The target is a periplasmic heavy metal sensor from Bacteroidota.

Target sequence: MKNIFITIYLIVATFYLTNAQGPHHHGNYEQLKAQKVAFITERLDLTPNEAQLFWPLYNELEKKIDALKDDRRSLKQVCGKELESSTMSDKEIEVIADNFVKGQLQEAKLLEEYHLKFKKILPPRKILLLYHTENEFKRHLLHQIKGGGGKGHGANIGGVE

Starting minibinder: GLSFRDRVEILVYVALKNPDDEDLYGEIIEVIEAFKKEAGDNEELKKLVEKATNIIYFYFGRR

This is the structural model for those sequences.
């Protein structure tokens, strides 16, 4: 059942993204990913040795986290539909609610697993900076796009002008 | 620089990648309102913002 819902969600989401004119651009995604890499590298001041060990682990974690977040978006979407239409039984709603909580626990366990791996390769200060920097990057992007596409107004992001 | 369409696309990307960040959601709503004001009476820009808003609300399970 979980794999069937994930497959259906991915097909529907892919269809909306490819037919919606906004999210179809692979170039924008890769550019944003490159910005994030640069932002983290600069803020953590990674040495070459640290970077060689860090990036494979971070990229692996990000991929796993993205998959879990996609699952939770699918469950949250179903919950929102049920609140509007009442098409599901109480038992079906309970299963969705249970799975939402389980998904959050799964993500926390995954983060803890990779946190232990980061402890083997980075000093504690850089690990805490990583978590802060991820949150800071999201807000930085929102502030950049809210301020408009004016020339030079994205001055604090070296790769976005 | 970034076009209005590019900025709308980045907003959707940020929203879709952070579905459980309630504090970020508030900032996303502020950006939506800023985009609505910037679009003004321009029908093409208004439609872009409306589409993005619907996508964001759909995935956040709001409205």
């Amino acid at each position: 059942m979980k794999n069937i819902f994930i497959t259906i969600y991915l097909i529907v989401a892919t269809f909306y993204l490819t037919n919606a004119q906004g999210p179809h651009h692979h170039g924008n995604y890769e550019q944003l990913k490159a910005q994030k890499v640069a932002f983290i590298t600069e803020r953590l001041d990674l040495t070459p040795n640290e970077a060689q060990l860090f990036w494979p682990l971070y990229n692996e974690l990000e991929k796993k986290i993205d998959a879990l977040k996609d699952d939770r978006r699918s469950l949250k979407q179903v919950c929102g539909k049920e609140l509007e239409s009442s098409t599901m039984s109480d038992k079906e709603i309970e299963v969705i609610a249970d799975n939402f909580v389980k998904g959050q626990l799964q993500e926390a366990k995954l983060l803890e697993e990779y946190h232990l791996k980061f402890k083997k390769i980075l000093p504690p200060r850089k690990i805490l900076l990583l978590y802060h920097t991820e949150n800071e990057f999201k807000r930085h992007l929102l502030h950049q796009i809210k301020g408009g596409g004016g020339k030079g107004h994205g001055a604090n992001i070296g790769g976005v002008e | 620089g970034l076009s209005f369409r590019d900025r709308v696309e980045i907003l959707v990307y940020v929203a879709l990648k952070n579905p459980d960040d309630e504090d970020l959601y508030g900032e996303i709503i502020e950006v939506i309102e800023a985009f609505k004001k910037e679009a003004g009476d321009n029908e093409e820009l208004k439609k872009l913002v409306e589409k993005a808003t619907n996508i964001i609300y759909f995935y956040f399970g709001r409205r």

Every structure here is computed, and every statement about binding is inferred from those models rather than measured.

The first round examines binding for L11F+K51P, and the predicted result is a large loss relative to the baseline, which is the starting design. Binder Leu11 in helix 1 rests against target Ile145, while Lys51 in helix 3 has no lasting contact. The variant cannot be placed reliably on the target. Proline may disrupt helix 3, or the phenyl ring may fit poorly, and neither edit is kept.

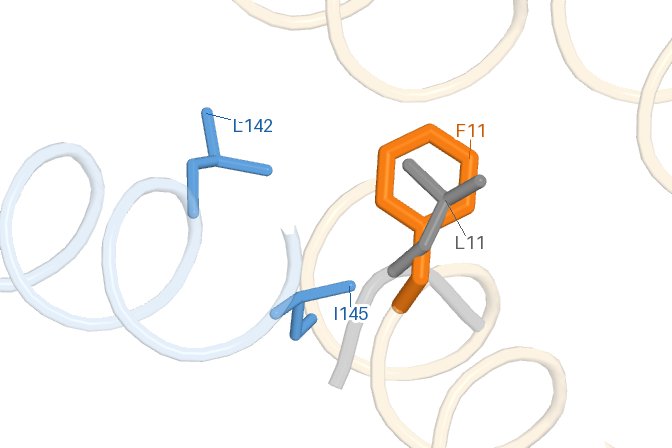
L11F beside target Leu142 and Ile145, with the old side chain gray, the new one orange and target residues blue. Here and below, any dashes link polar atoms that lie close in one sampled model; the text goes by what most predictions agree on, which may be fewer bonds.

Relative to the baseline, D20Q makes the predicted interaction neither stronger nor weaker. The binder's loop residue Asp20 forms a salt bridge with target Arg72, whereas neutral Gln20 only grazes target Gln104. The binder moves, trading some contacts for a new one with target Lys76. That salt bridge appears dispensable, but the baseline stays.

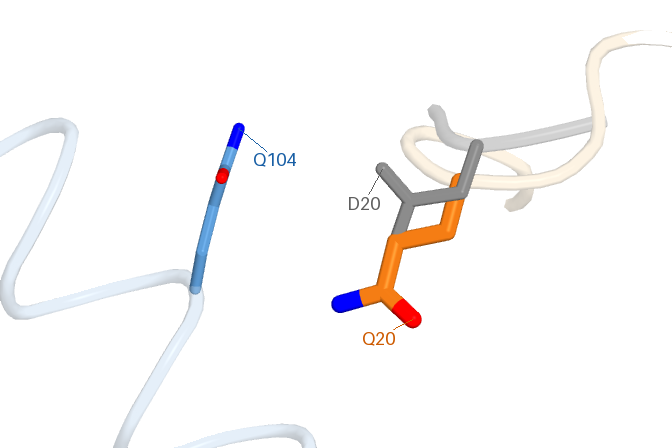
D20Q and target Gln104, with the old binder overlaid on the new pose.

Introduce Y13H+D20Q+F60S and the model shows no real shift in binding. Binder Tyr13 leaves target Tyr29 and Leu32, position 20 lets go of Arg72, and position 60 loses its backbone hydrogen bond to Lys76. The repositioned binder brings its Tyr59 against target Phe100, but the contacts do not explain why so many losses are tolerated. The edits are dropped.

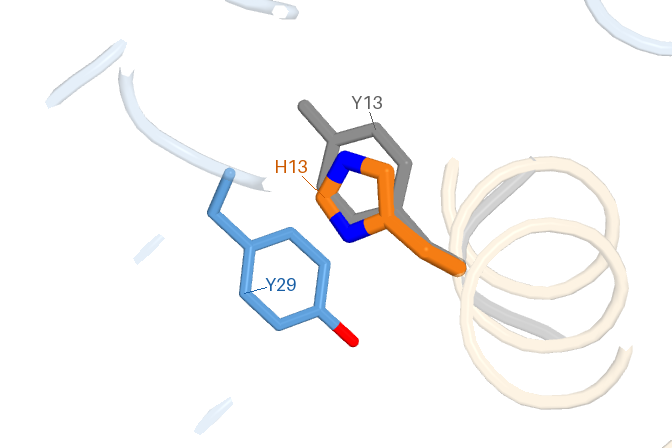
Y13H and target Tyr29, with the old binder overlaid on the new pose.

The Y13F+F60M variant is predicted to bind about as well as the baseline, which stands. Binder Phe13 still lies against target Tyr29 and Leu32, suggesting that this contact needs no hydroxyl. Met60 only brushes target Lys76, and the binder settles a little differently.

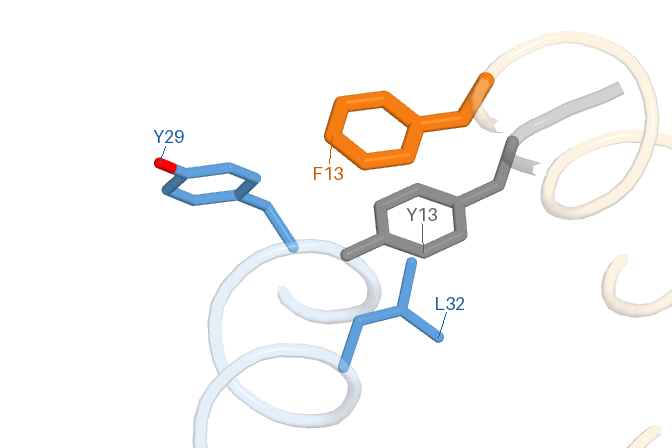
Y13F beside target Tyr29 and Leu32.

The computed effect of L2Q+L11W+Y13E on binding is neutral. The binder adopts another pose, with its Glu13 against target Leu142, its Trp11 away from Ile145, and position 2 still unengaged. The tie therefore says little about how these side chains suit the original site, and none is retained.

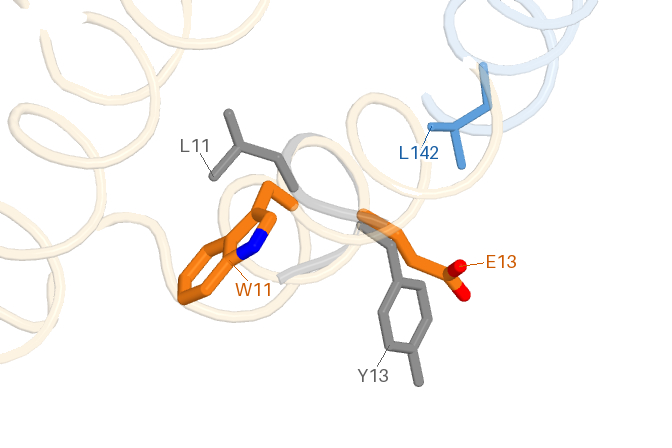
Y13E and L11W with target Leu142, the old binder overlaid on the new pose.

With P19E, the predicted result is a gain over the baseline. Pro19, in the loop after binder helix 1, leans on target Lys69 and Arg73 and makes a backbone hydrogen bond to Lys76. In a slightly altered pose, Glu19 keeps the Arg73 contact and forms a salt bridge with Lys76. A negative charge likely suits this strongly basic stretch of target helix. The variant becomes the baseline.

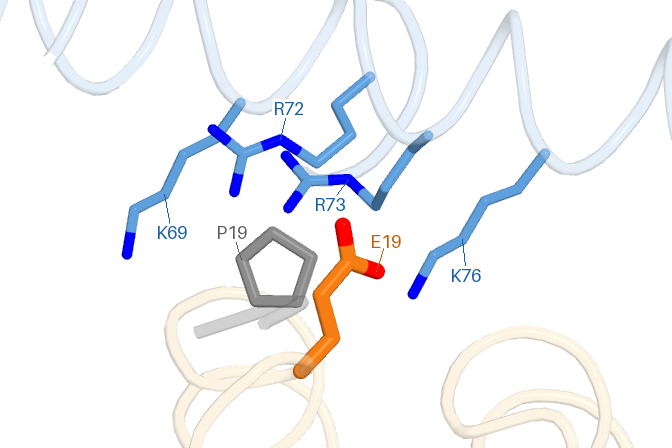
P19E among target Lys69, Arg72, Arg73 and Lys76.

Relative to this baseline, I28V+A34Q+F35L leaves predicted binding about level and is not adopted. All three edits lie in binder helix 2. The smaller Val28 still reaches target Leu142, while Gln34 and Leu35 give up contacts with target Lys146 and Ile145 as the pose adjusts. The end of this helix seems to tolerate some change.

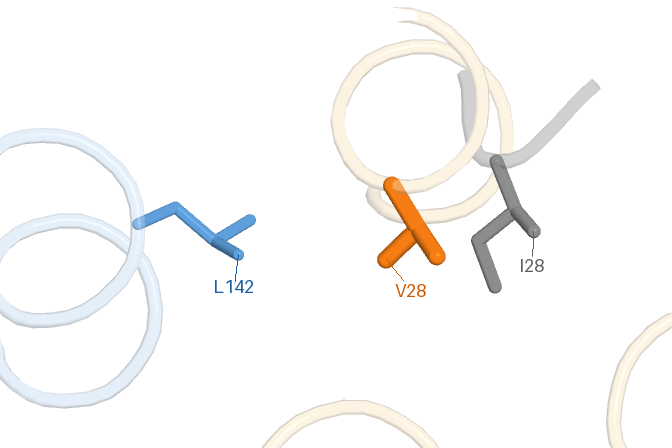
I28V beside target Leu142.

Introduce A52L and predicted binding does not shift, so Ala52 stays. Neither side chain at this position in binder helix 3 holds a contact with the target, and although the pose moves, the added bulk seems to offer nothing.

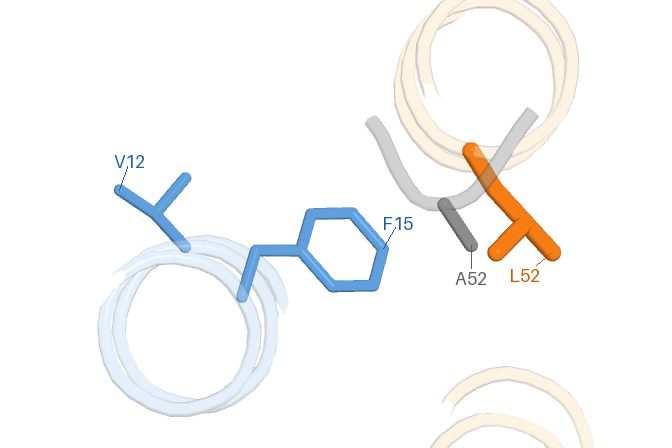
A52L with target Val12 and Phe15.

The L2W+V12Q+E27M variant is predicted to be a stronger binder and becomes the baseline. Near the binder's N-terminus, Leu2 touches target Ile157. Trp2 instead hydrogen-bonds to target Gln31 and nestles among Leu32, Gln35, Leu141, Gln144 and Ile145, where a broad ring with a hydrogen-bond donor suits the mix of aliphatic and amide groups. In helix 2, Met27 trades a salt bridge with target Arg139 for close contact with Arg139, Leu142 and His143. Position 12 stays unengaged. Trp2 and Met27 are both plausible contributors, but neither is tested alone.

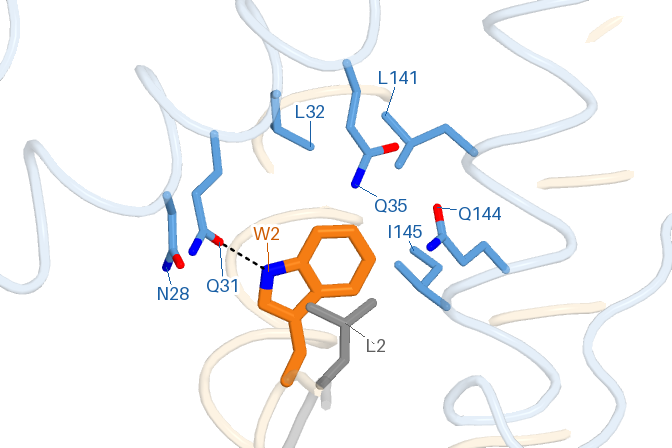
L2W among target Asn28, Gln31, Leu32, Gln35, Leu141, Gln144 and Ile145.

The predicted effect of K17M+N18K+F35Q on binding is strongly negative. At the end of binder helix 1, Met17 cannot keep the salt bridge from Lys17 to target Asp66 and turns to Lys138. Lys18 loses the hydrogen bond from Asn18 to Lys138 and puts a positive charge near target lysines, while Gln35 leaves target Ile145. Poorer charge matching may be responsible, and the baseline is unchanged.

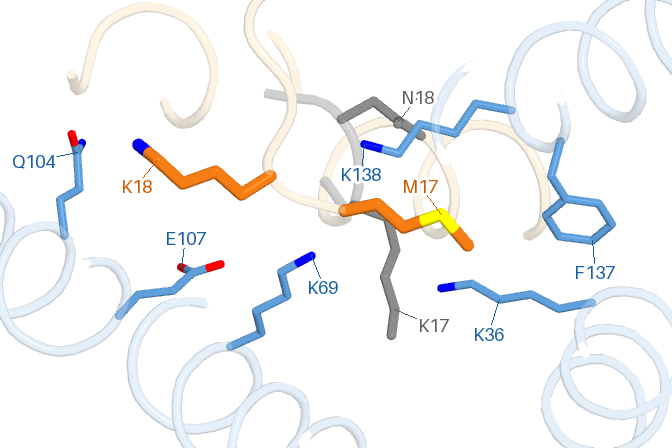
K17M and N18K near target Lys69, Glu107 and Lys138, with the old binder overlaid on the new pose.

For N18D+E30N+F35Y, the modelled result is a large loss, and the edits are discarded. Binder Asp18 gains a salt bridge with target Lys138, and Tyr35 adds a hydrogen bond to the backbone of target Ile145. However, Asn30 forfeits the salt bridge from Glu30 to target Lys146, and binder Trp2 loses hold of Gln31, Leu141 and Ile145. The new polar contacts apparently fail to offset these losses.

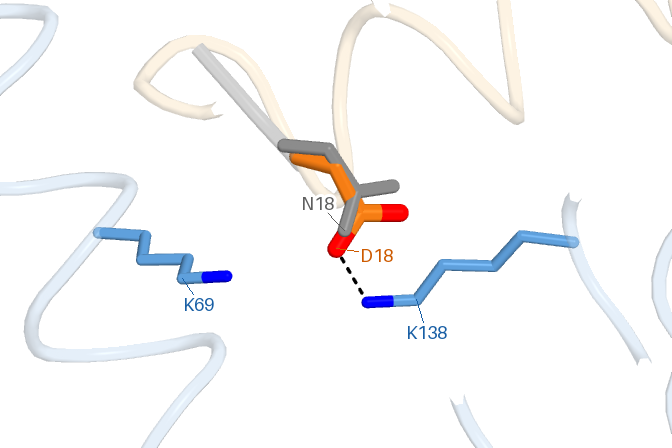
N18D beside target Lys69 and Lys138.

Relative to the baseline, W2L+D6E makes the predicted interaction weaker and is rejected. Binder Leu2 only skims target Ile145 and Gly148, giving up the tryptophan's broad contact and hydrogen bond. In helix 1, the longer Glu6 loses the hydrogen bond that Asp6 makes with target Asn28. Either change could account for the decline.

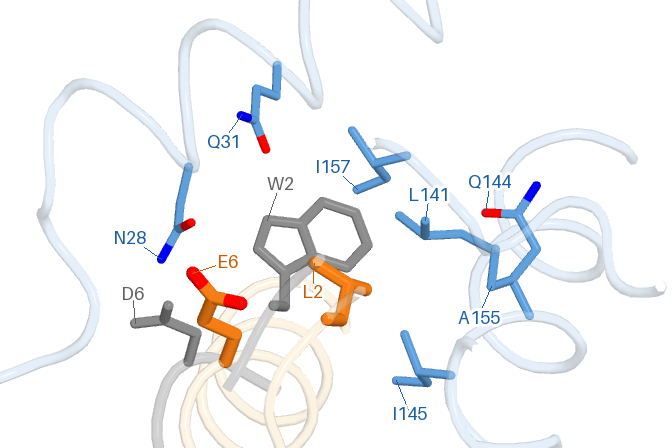
W2L and D6E near target Asn28, Gln31, Leu141, Gln144 and Ile145.

Introduce V14I+F58L+Y59W and the prediction is a decline in binding, so the baseline holds. Binder Ile14 preserves the valine's contacts with target Leu141 and Leu142. In helix 3, Leu58 loses the phenylalanine's seat on target Lys76, Gln77 and Gly80, and Trp59 hardly reaches Arg73 and Lys76, which Tyr59 lies against. The altered aromatic pair is the likelier cause.

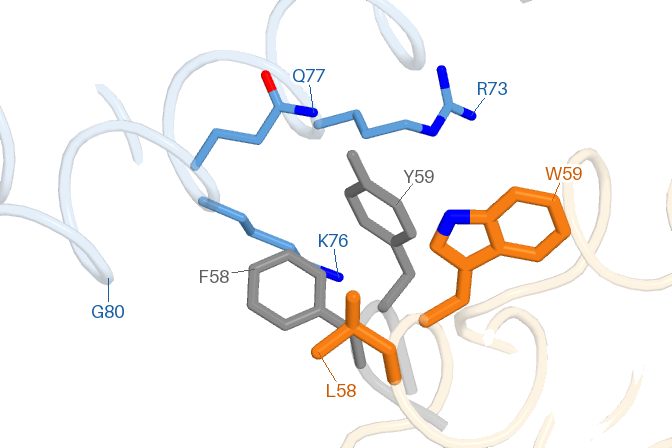
Y59W and F58L beside target Arg73, Lys76, Gln77 and Gly80.

The D6E+E50R variant is predicted to be a weaker binder and is set aside. Binder Glu6 again loses the hydrogen bond to target Asn28, while position 50 in helix 3 is unengaged before and after. Both variants with Glu6 fall behind, suggesting that the shorter aspartate has the appropriate reach, although D6E is never tested alone.

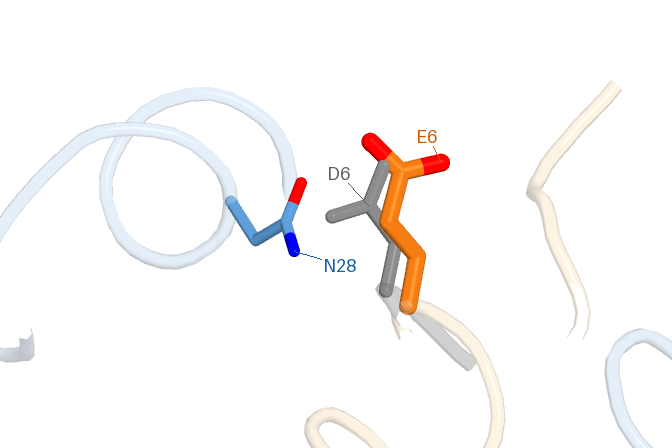
D6E beside target Asn28.

The computed effect of I10F+E19D on binding is positive, and the variant becomes the baseline. In binder helix 1, Ile10 touches target Leu32, Leu141 and Ile145. Phe10 gives up Leu141 but extends to Asn28 and Tyr29, plausibly covering this largely hydrophobic surface better. Asp19 keeps the salt bridges that Glu19 makes in the preceding baseline with target Arg72 and Lys76, and trades side-chain packing for a backbone hydrogen bond to Lys76. The credit cannot be divided between the edits.

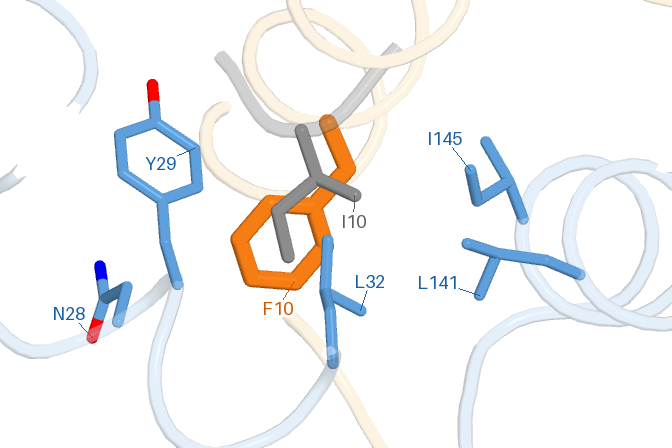
I10F among target Asn28, Tyr29, Leu32, Leu141 and Ile145.

For E9Y+A34Q, the predicted result is a loss relative to the baseline, which is kept. Binder Glu9 in helix 1 only grazes target Tyr29, whereas Tyr9 leans on His26. Gln34 touches target Lys146 just as Ala34 does. These contacts do not explain the loss.

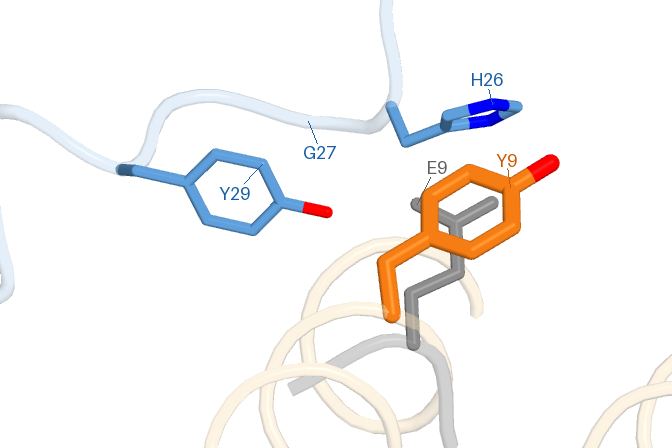
E9Y near target His26, Gly27 and Tyr29.

Relative to the baseline, D20S+I28N makes the predicted interaction much weaker, with no dependable placement of the binder, and is dropped. The edits remove the salt bridge from binder Asp20 to target Arg72 and put a polar amide where Ile28 meets target Leu142. Since Gln20 and Val28 are tolerated in earlier rounds, lost hydrophobic character at position 28 is the likelier, though unproven, cause.

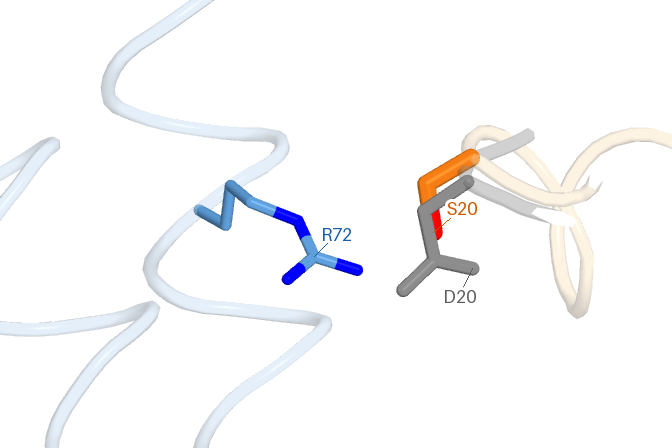
D20S beside target Arg72.

Introduce G1E+K17R and predicted binding declines sharply, so neither edit is carried forward. Binder position 1 only brushes the target's glycine-rich loop either way. Arg17 keeps the salt bridge with target Asp66, but comes close to the like-charged Arg73 and moves its backbone hydrogen bond from Lys69 to Lys138. Repulsion may contribute, as may lost contacts of binder Trp2 and Tyr13.

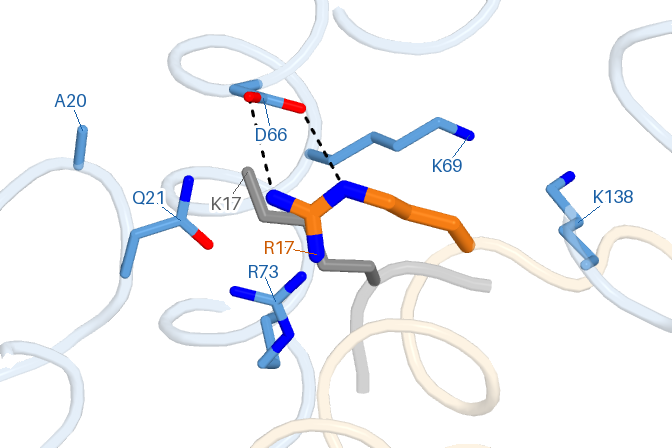
K17R near target Asp66, Lys69, Arg73 and Lys138.

The best design overall carries L2W+I10F+V12Q+P19D+E27M. It is predicted to bind far better than the start, with a confidently modelled interface.

Final sequence: GWSFRDRVEFLQYVALKNDDDEDLYGMIIEVIEAFKKEAGDNEELKKLVEKATNIIYFYFGRR

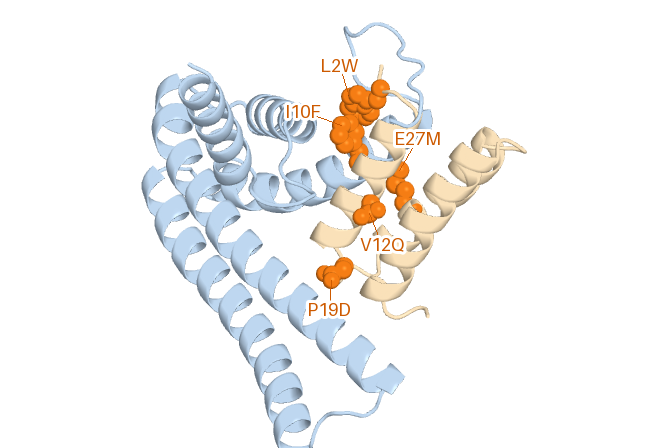
The final complex, with the target pale blue, the binder pale orange and side chains that differ from the start as orange spheres.

The predictions favor a binder that covers the target's hydrophobic surface at Tyr29, Leu32, Leu141, Leu142 and Ile145. Large aromatics at binder positions 2 and 10 and nonpolar side chains at 14, 24, 27, 28 and 31 do this, with Trp2 also hydrogen-bonding to target Gln31. Along the target's basic helix, they favor an acidic residue at binder position 19 facing Arg72 and Lys76, the one gain traced to a single edit, together with binder Phe58 and Tyr59. They also support keeping binder Asp6 opposite target Asn28, Lys17 opposite Asp66, and Asn18 opposite Lys138. Binder positions 13 and 20 appear more forgiving.

The changes to avoid, all inferred from combined edits, are lengthening Asp6, shrinking Trp2, replacing Lys17, Asn18 or the aromatic pair at 58 and 59, making position 28 polar, and placing proline within helix 3.